Nanobody mutants against a CoA pyrophosphatase

Target, the CoA pyrophosphatase from Nitrososphaerota: MEVDFIRDSLACPLDPVLDEPGWRPAAVLLLICGRIPHVIMTEKPQHMRVHAGEISFPGGKPESVDADLCETALREAREEIGYGADRRSVVGQLGAVHTMNSRFTILPFVAVQERIPSMRANAEVDAILCIPLEPLLKTLAADTRRGKGMFTLQYMNKTIWGASARILEQVSSRLAGHRAGMR

Starting binder, a nanobody numbered sequentially along its chain: EVQLVESGGGVVQPGGSLRLSCAASGFTSKYSIDYWYRQAAGIERELIAAIQSGVPPQYVDSVKGRFTISRDNSENTMYLQMNSLRAEDTGLYYCARVLLGRGGGYVNGEDIWGQGTLVTVSS

A model of the two together, with the target as the first chain:
């Protein structure tokens, strides 16, 4: 699986806004990078009361300085992992996912590059994980404990679940659909 | 200062096996992503395998089930075991390394390349 194939599979026009009464907006950045593609994820510190050790994408809530949710994703990635790219690095977005417990609607944006960039975690991130994408996606499975339309993936002896897993399922579907359309 | 040197290339018949080595001189980092590439005449360099501590090895479809990437516990030497070789596997094989930071909170992003070792599969 080549980085150019992934870029082409995930490229789309941006629609970086959400308007859903009763839901809180958020954005995340899926950075896919490396000559064999890796997805960049973060691990929360183990000592946190909430989300301890959770594997997710860089991201957060919009702030007044953000022009839209794409800018939210880029600002949060810069702050959390030191990834400083301009908006033109964003090739597309995925479908929004909803978190039932916290009532967020999360809009995922996709950046793709051939080289793994230099990055540095801030205090909210215990580790930056460079996860090889194709083997990760092959672990995709239904999450029977959480219900219909929920998924898990495995990275070493860690489980990715919830919103992050639903986002990765969309990546898997986009790559599969694009591959079927190629000659 | 860190250098990668490939060895183990040679001539082999179809269906044969070879084991390539990639030795890192002056290198002691335990955090890296290691790759094998190959380049056939007149074709762009192709990434074929990757290995990273704590992650299952990755392969492109054309070599899956035939090639195995590995490395030693010191991470000074990486290997590519090539079985069931085919004529299309002929080419110059390179290793590459991306250095990662200690403790997981820092990624360097620096790439290091070897010079290549030639593999010829012919009857």
């Amino acid at each position: 699986m080549e980085v150019d194939f992934i870029r082409d599979s995930l490229a789309c026009p941006l629609d970086p806004v959400l308007d859903e009464p009763g839901w809180r907006p958020a954005a995340v950045l899926l950075l896919i990078c490396g000559r064999i593609p890796h997805v960049i994820m973060t691990e929360k510190p183990q000592h946190m009361r909430v989300h301890a050790g959770e594997i997710s994408f860089p991201g957060g809530k919009p702030e007044s300085v953000d022009a839209d949710l794409c800018e939210t994703a880029l600002r949060e990635a810069r702050e959390e992992i030191g990834y400083g790219a301009d908006r033109r690095s964003v090739v597309g977005q995925l479908g929004a996912v909803h978190t039932m417990n916290s009532r967020f609607t999360i809009l995922p944006f996709v950046a793709v590059q051939e080289r793994i960039p230099s990055m540095r975690a801030n205090a909210e991130v215990d580790a930056i994980l460079c996860i090889p994408l194709e083997p990760l996606l092959k672990t995709l499975a239904a999450d029977t404990r959480r219900g219909k339309g929920m998924f898990t993936l495995q990275y070493m002896n860690k489980t990715i679940w919830g919103a992050s897993a639903r986002i990765l399922e969309q990546v898997s579907s986009r790559l599969a659909g694009h591959r079927a359309g190629m000659r | 200062e860190v250098q990668l040197v490939e060895s183990g290339g040679g001539v082999v018949q179809p269906g044969g096996s070879l084991r390539l080595s990639c030795a890192a001189s002056g290198f002691t980092s335990k955090y890296s992503i290691d790759y094998w590439y190959r380049q056939a005449a007149g074709i762009e360099r192709e990434l074929i395998a990757a290995i990273q501590s704590g992650v299952p090895p990755q392969y492109v479809d054309s070599v899956k089930g035939r090639f195995t990437i590995s490395r030693d516990n010191s991470e000074n030497t990486m290997y590519l075991q090539m079985n069931s070789l085919r004529a299309e596997d002929t080419g110059l094989y390179y290793c590459a390394r991306v250095l990662l930071g200690r403790g997981g909170g820092y990624v360097n992003g620096e790439d290091i390349w070897g010079q290549g070792t030639l593999v010829t599969v012919s009857s």

All structures and binding outcomes here were predicted by computation, and none was measured.

The first mutant changed the binder from Q to M at position 52 in CDR2 and Y to N at position 106 in CDR3. It was inferior to the start by the score. Q52 had hydrogen-bonded to the backbone of target C130, and Y106 had rested against target R120. The mutant could not be placed reliably, so the start remained the incumbent.

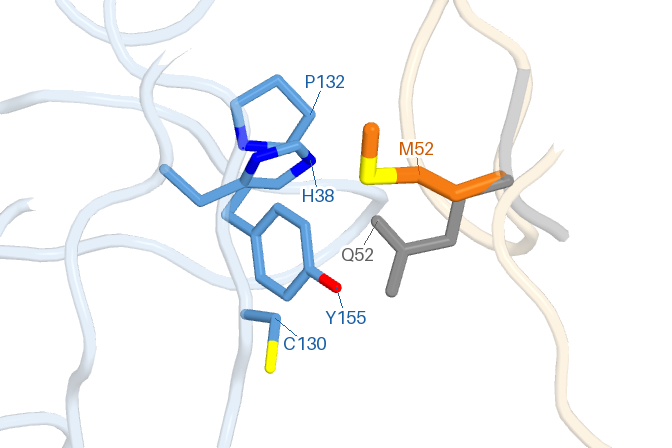
Q to M at position 52, overlaid near target C130, with the old side chain gray, the new one orange and target residues blue. Throughout, dashed lines are the polar contacts of just the one model drawn; a bond that most other predictions lack is treated as absent in the text.

Y to F at position 35 in CDR1, with E to Q at position 110 in CDR3, also scored as inferior. Y35 had lain against target I36 and H38, whereas E110 had only grazed target R115. A hydroxyl and a charge were removed together, and no dependable complex emerged to show which mattered.

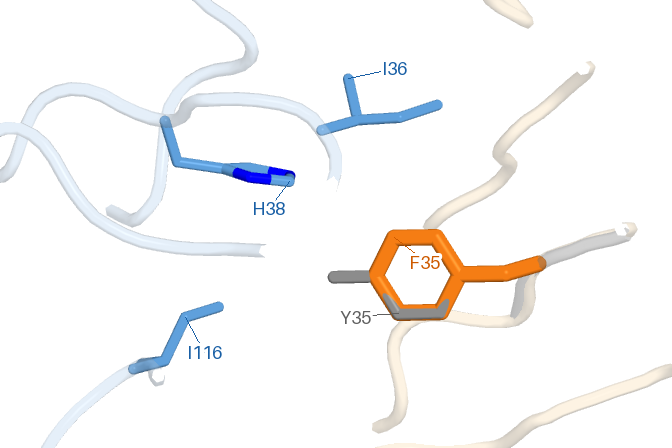
Y to F at position 35, overlaid near target I36 and H38.

Two CDR3 changes, G to Q at position 109 and D to W at position 111, gave an inferior mutant with an uncertain placement. G109 had skimmed target R115, I116 and S118. D111 had formed a salt bridge with target R115, which uncharged tryptophan could not supply.

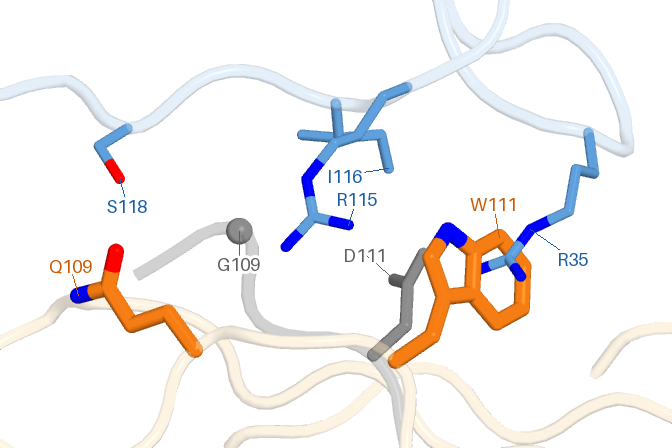
G to Q at position 109 and D to W at position 111, overlaid near target R115.

With G to L at position 104 and V to F at position 107, both in CDR3, the score was again inferior. G104 and V107 had made backbone hydrogen bonds with target I128 and M119, respectively, and the valine had nestled against both. Bulkier residues may have crowded this pairing, though the model was too uncertain to tell.

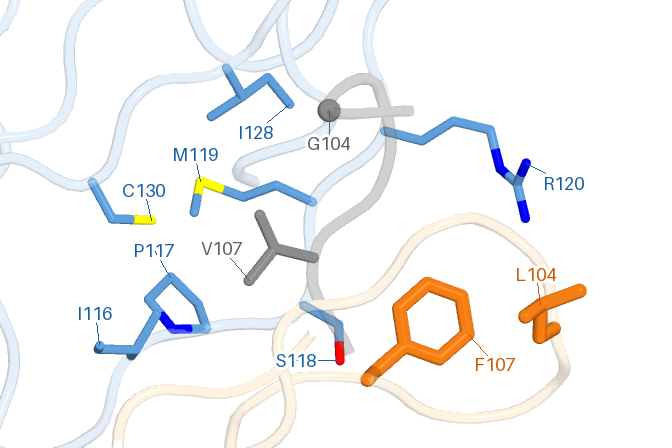
G to L at position 104 and V to F at position 107, overlaid near target M119 and I128.

V to M at position 55 in CDR2, plus G to W at position 104, left the score about level, and neither was kept. M55 touched target M156, where valine had touched target P132 and Y155. W104 retained the backbone bond to target I128 and reached target A127, so a large residue could fit there.

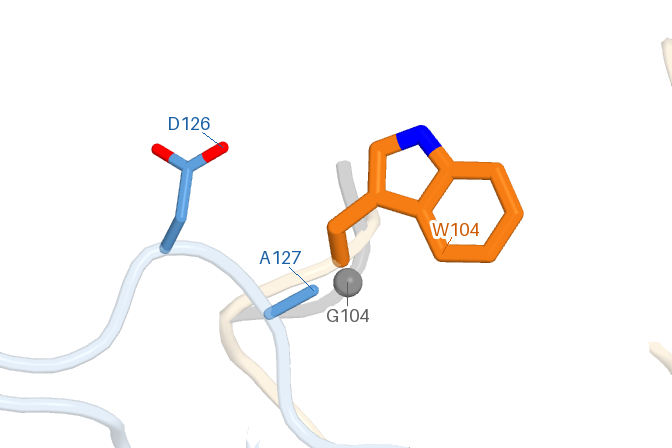
G to W at position 104, beside target D126 and A127.

The mutant combining V to F at position 107 with D to Y at position 111 was inferior by the score. It replaced the compact side chain against target M119 and I128 and removed the charge paired with target R115. No reliable complex was predicted, leaving the cause unresolved.

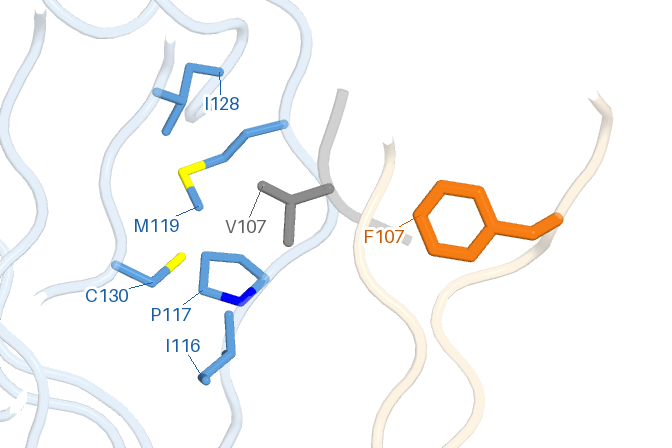
V to F at position 107, overlaid near target M119 and I128.

Alone, V to M at position 55 was comparable to the incumbent and was set aside. Methionine kept valine's contacts with target P132 and Y155 and added target P135, without evident benefit.

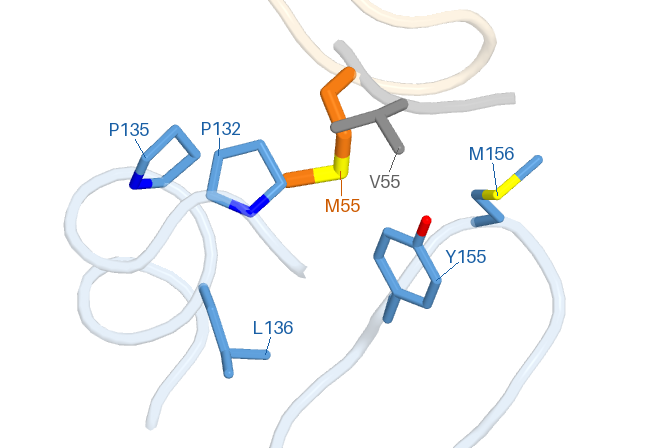
V to M at position 55, beside target P132, P135 and Y155.

Y to E at position 106 with V to I at position 107 roughly tied the incumbent, which stayed. E106 replaced packing against target R120 with a salt bridge, and I107 preserved valine's contacts, suggesting that a similar branched shape was tolerated. Elsewhere, binder Y35 lost target I36, while binder K64 moved clear of the like-charged target K138.

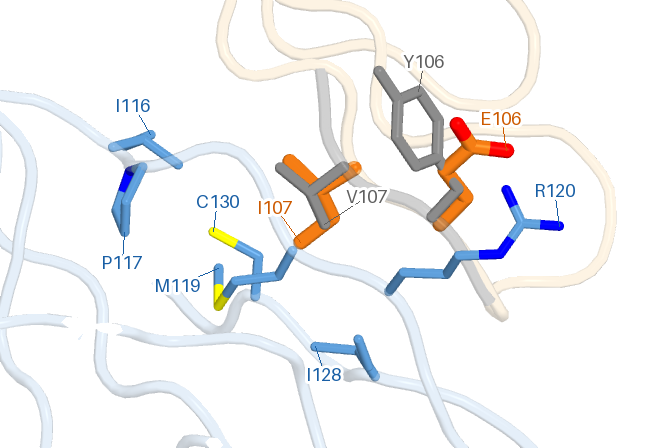
Y to E at position 106 and V to I at position 107, beside target M119, R120 and I128.

Q to Y at position 58 in CDR2, with D to E at position 111, was far superior by the score and became the incumbent. Y58 lay against target P135, as glutamine had. E111 gave up the salt bridge to target R115, hydrogen-bonding instead to the backbone of target R35 and I36 and leaning on R35. Its extra methylene plausibly let the carboxylate reach that loop, although neither change was tested alone. Binder Y35, L47 and W113 also gained packing against target P132, P135 and I36, respectively, and binder K64 was no longer near target K138.

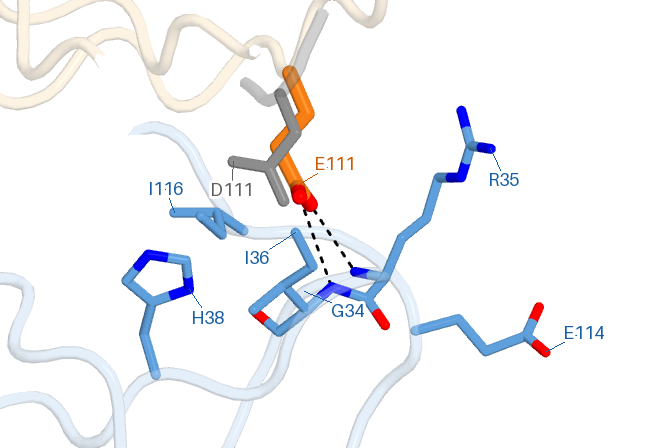
D to E at position 111, overlaid near target R35 and I36.

Next came N to Q at position 108 and G to W at position 109 in CDR3, a far inferior pair. Glancing contacts became fuller ones, Q108 with target S118 and W109 with target I116, M119 and C130. However, binder G104 and G105 lost their backbone bonds to target I128 and A121, suggesting that the added bulk displaced the loop.

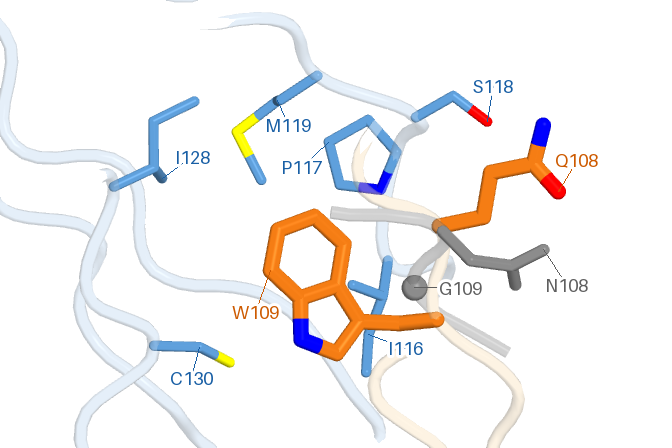
N to Q at position 108 and G to W at position 109, beside target I116, S118 and M119.

Y to F at position 35 with G to W at position 104 proved superior, and both were carried forward. F35 gave up a hydrogen bond to target H38, kept target P132 and added the nonpolar target I36. W104 held its backbone bond while covering target A127, L129 and M156. Binder D61 also formed a salt bridge with target K138. The gain could not be assigned to either change.

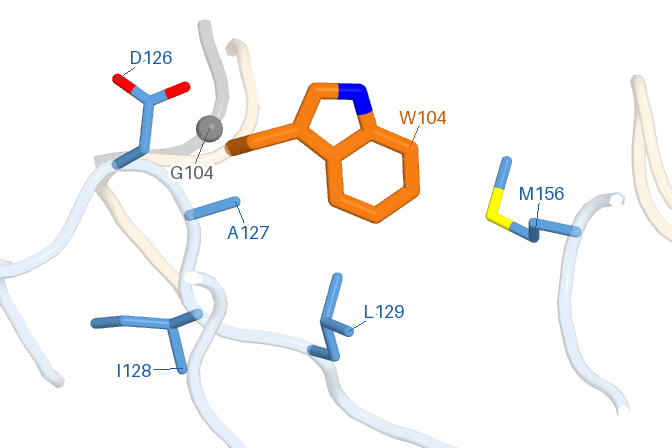
G to W at position 104, beside target A127, L129 and M156.

By the score, Y to D at position 106 was far inferior. Aspartate formed a salt bridge with target R120, where tyrosine had packed, but binder D61 lost its bridge to target K138 and binder W104 left target M156. The new charge pair apparently did not compensate for disturbances elsewhere.

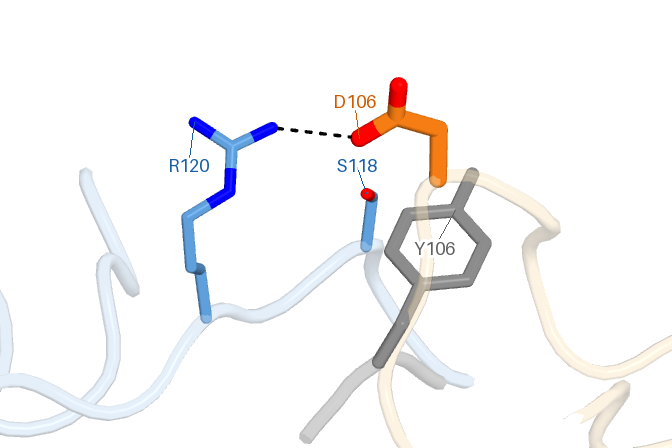
Y to D at position 106, overlaid near target S118 and R120.

G to P at position 54 in CDR2, with V to A at position 107, scored as inferior. P54 sat more closely against target M156 than glycine had. A107 kept its backbone bond to target M119 but packed only against target I128, and binder W104 lost its backbone bond and its contacts with target A127 and L129. Alanine may have been too small to seat CDR3.

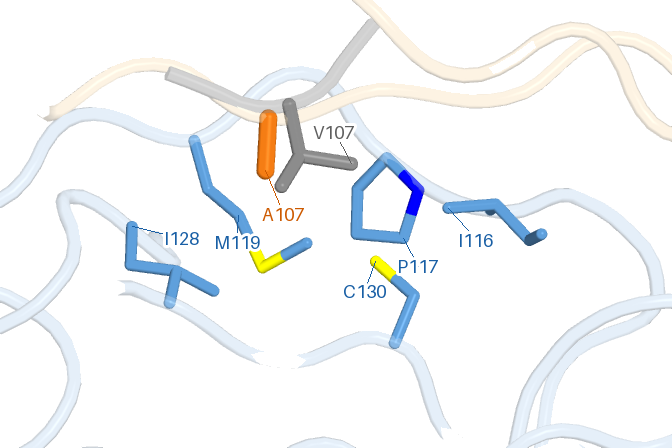
V to A at position 107, beside target M119 and I128.

The single change of P to L at position 57 in CDR2 was superior by the score and joined the incumbent. Proline had made no lasting contact, whereas leucine reached target P132, Y155 and M156. Covering this largely nonpolar patch probably explained the gain. Binder Q52 also came against target M156 as binder V55 and W104 left it.

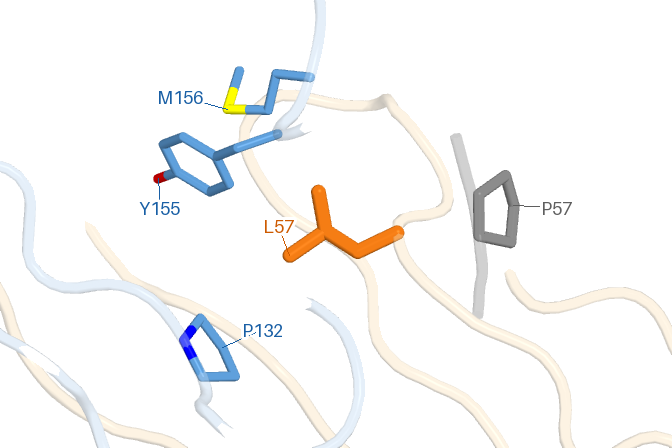
P to L at position 57, beside target P132, Y155 and M156.

V to T at position 98 in CDR3, together with W to G at position 104, gave a superior mutant, the new incumbent. Threonine, similar in shape to valine, stayed against target H38 and added a hydrogen bond to it. G104 shed the contacts with target A127 and L129 but kept the backbone bond to target I128, so the large ring appeared dispensable in this pairing. Binder F35 lost target H38, and binder N108 lost its bond to target S118.

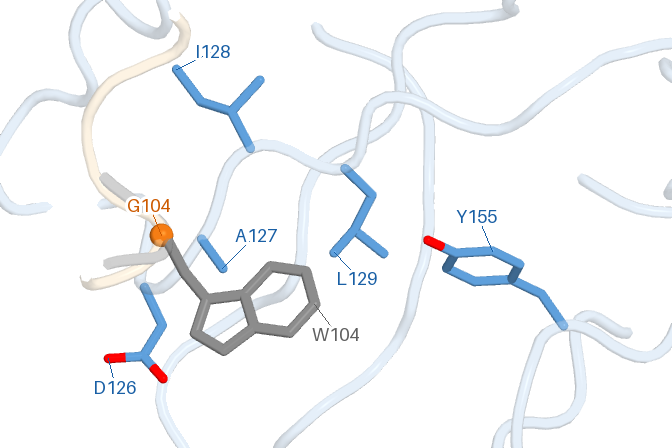
W to G at position 104, beside target A127, I128 and L129.

L to F at position 100 in CDR3 and E to I at position 111 were together far inferior, with no trustworthy placement. L100 had only brushed target C130. E111 had fitted against target G34, R35 and I116 while hydrogen-bonding to the backbone of target R35 and I36, bonds an isoleucine side chain could not make.

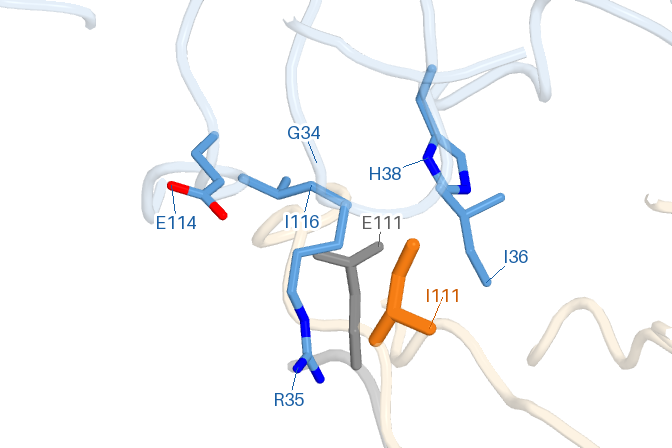
E to I at position 111, overlaid near target R35 and I36.

The score hardly moved for Y to H at position 58 with Y to M at position 106, so the incumbent stood. H58 kept target P135 and K138 but lost tyrosine's hydrogen bond and packing with target E134. M106 settled against target R120, which Y106 by then only grazed. Binder G104 switched its bond from target I128 to R120, and binder D61 lost its salt bridge. Gains and losses may have cancelled.

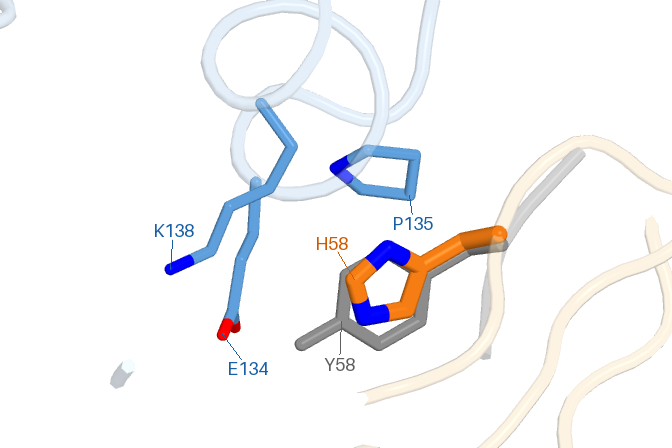
Y to H at position 58, beside target E134, P135 and K138.

Y to E at position 58 with E to D at position 111 was far inferior by the score. The first put a negative charge where tyrosine had bonded to target E134, and the second shortened the side chain reaching target R35 and I36. Either could have hurt, but the predicted complex was too uncertain to read.

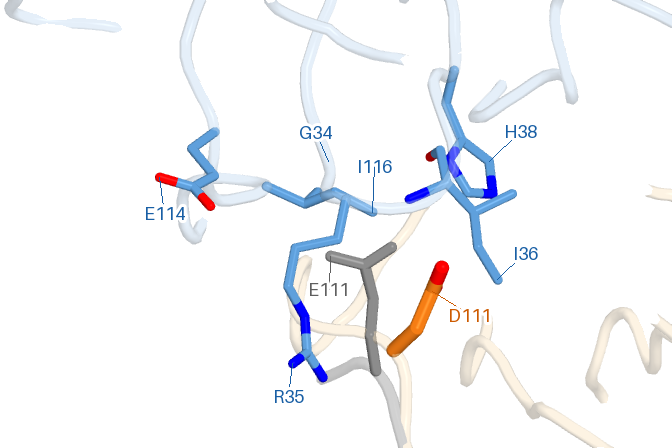
E to D at position 111, overlaid near target R35 and I36.

The best design, far superior to the start by the score and with a confidently predicted interface, carried the new residues F35, L57, Y58, T98 and E111: EVQLVESGGGVVQPGGSLRLSCAASGFTSKYSIDFWYRQAAGIERELIAAIQSGVPLYYVDSVKGRFTISRDNSENTMYLQMNSLRAEDTGLYYCARTLLGRGGGYVNGEEIWGQGTLVTVSS

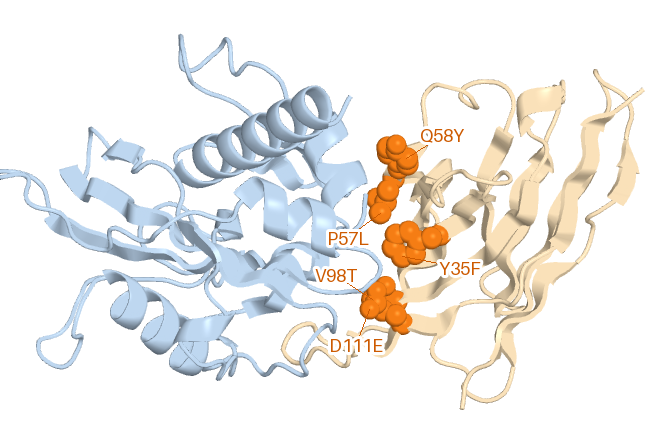
The final complex, with the target pale blue, the binder pale orange and side chains differing from the start as orange spheres.

Overall, the predictions favored a binder with glutamate at position 111 to reach the backbone of target R35 and I36, phenylalanine at 35 and leucine at 57 around target P132, tyrosine at 58 along the target helix bearing E134, P135 and K138, and threonine at 98 against target H38. Of these, only the leucine was tested alone. Binder D61 supplied a salt bridge to target K138.

They also favored preserving the backbone bonds from binder positions 104, 105 and 107 to target I128, A121 and M119, with a medium branched side chain at 107. They disfavored aspartate at 106 and, in paired changes, phenylalanine or alanine at 107, bulk at 109, glutamate at 58, and hydrophobic or shorter residues at 111. Extra packing or a new salt bridge brought no predicted gain when it came at the cost of those backbone bonds or the bridge to target K138.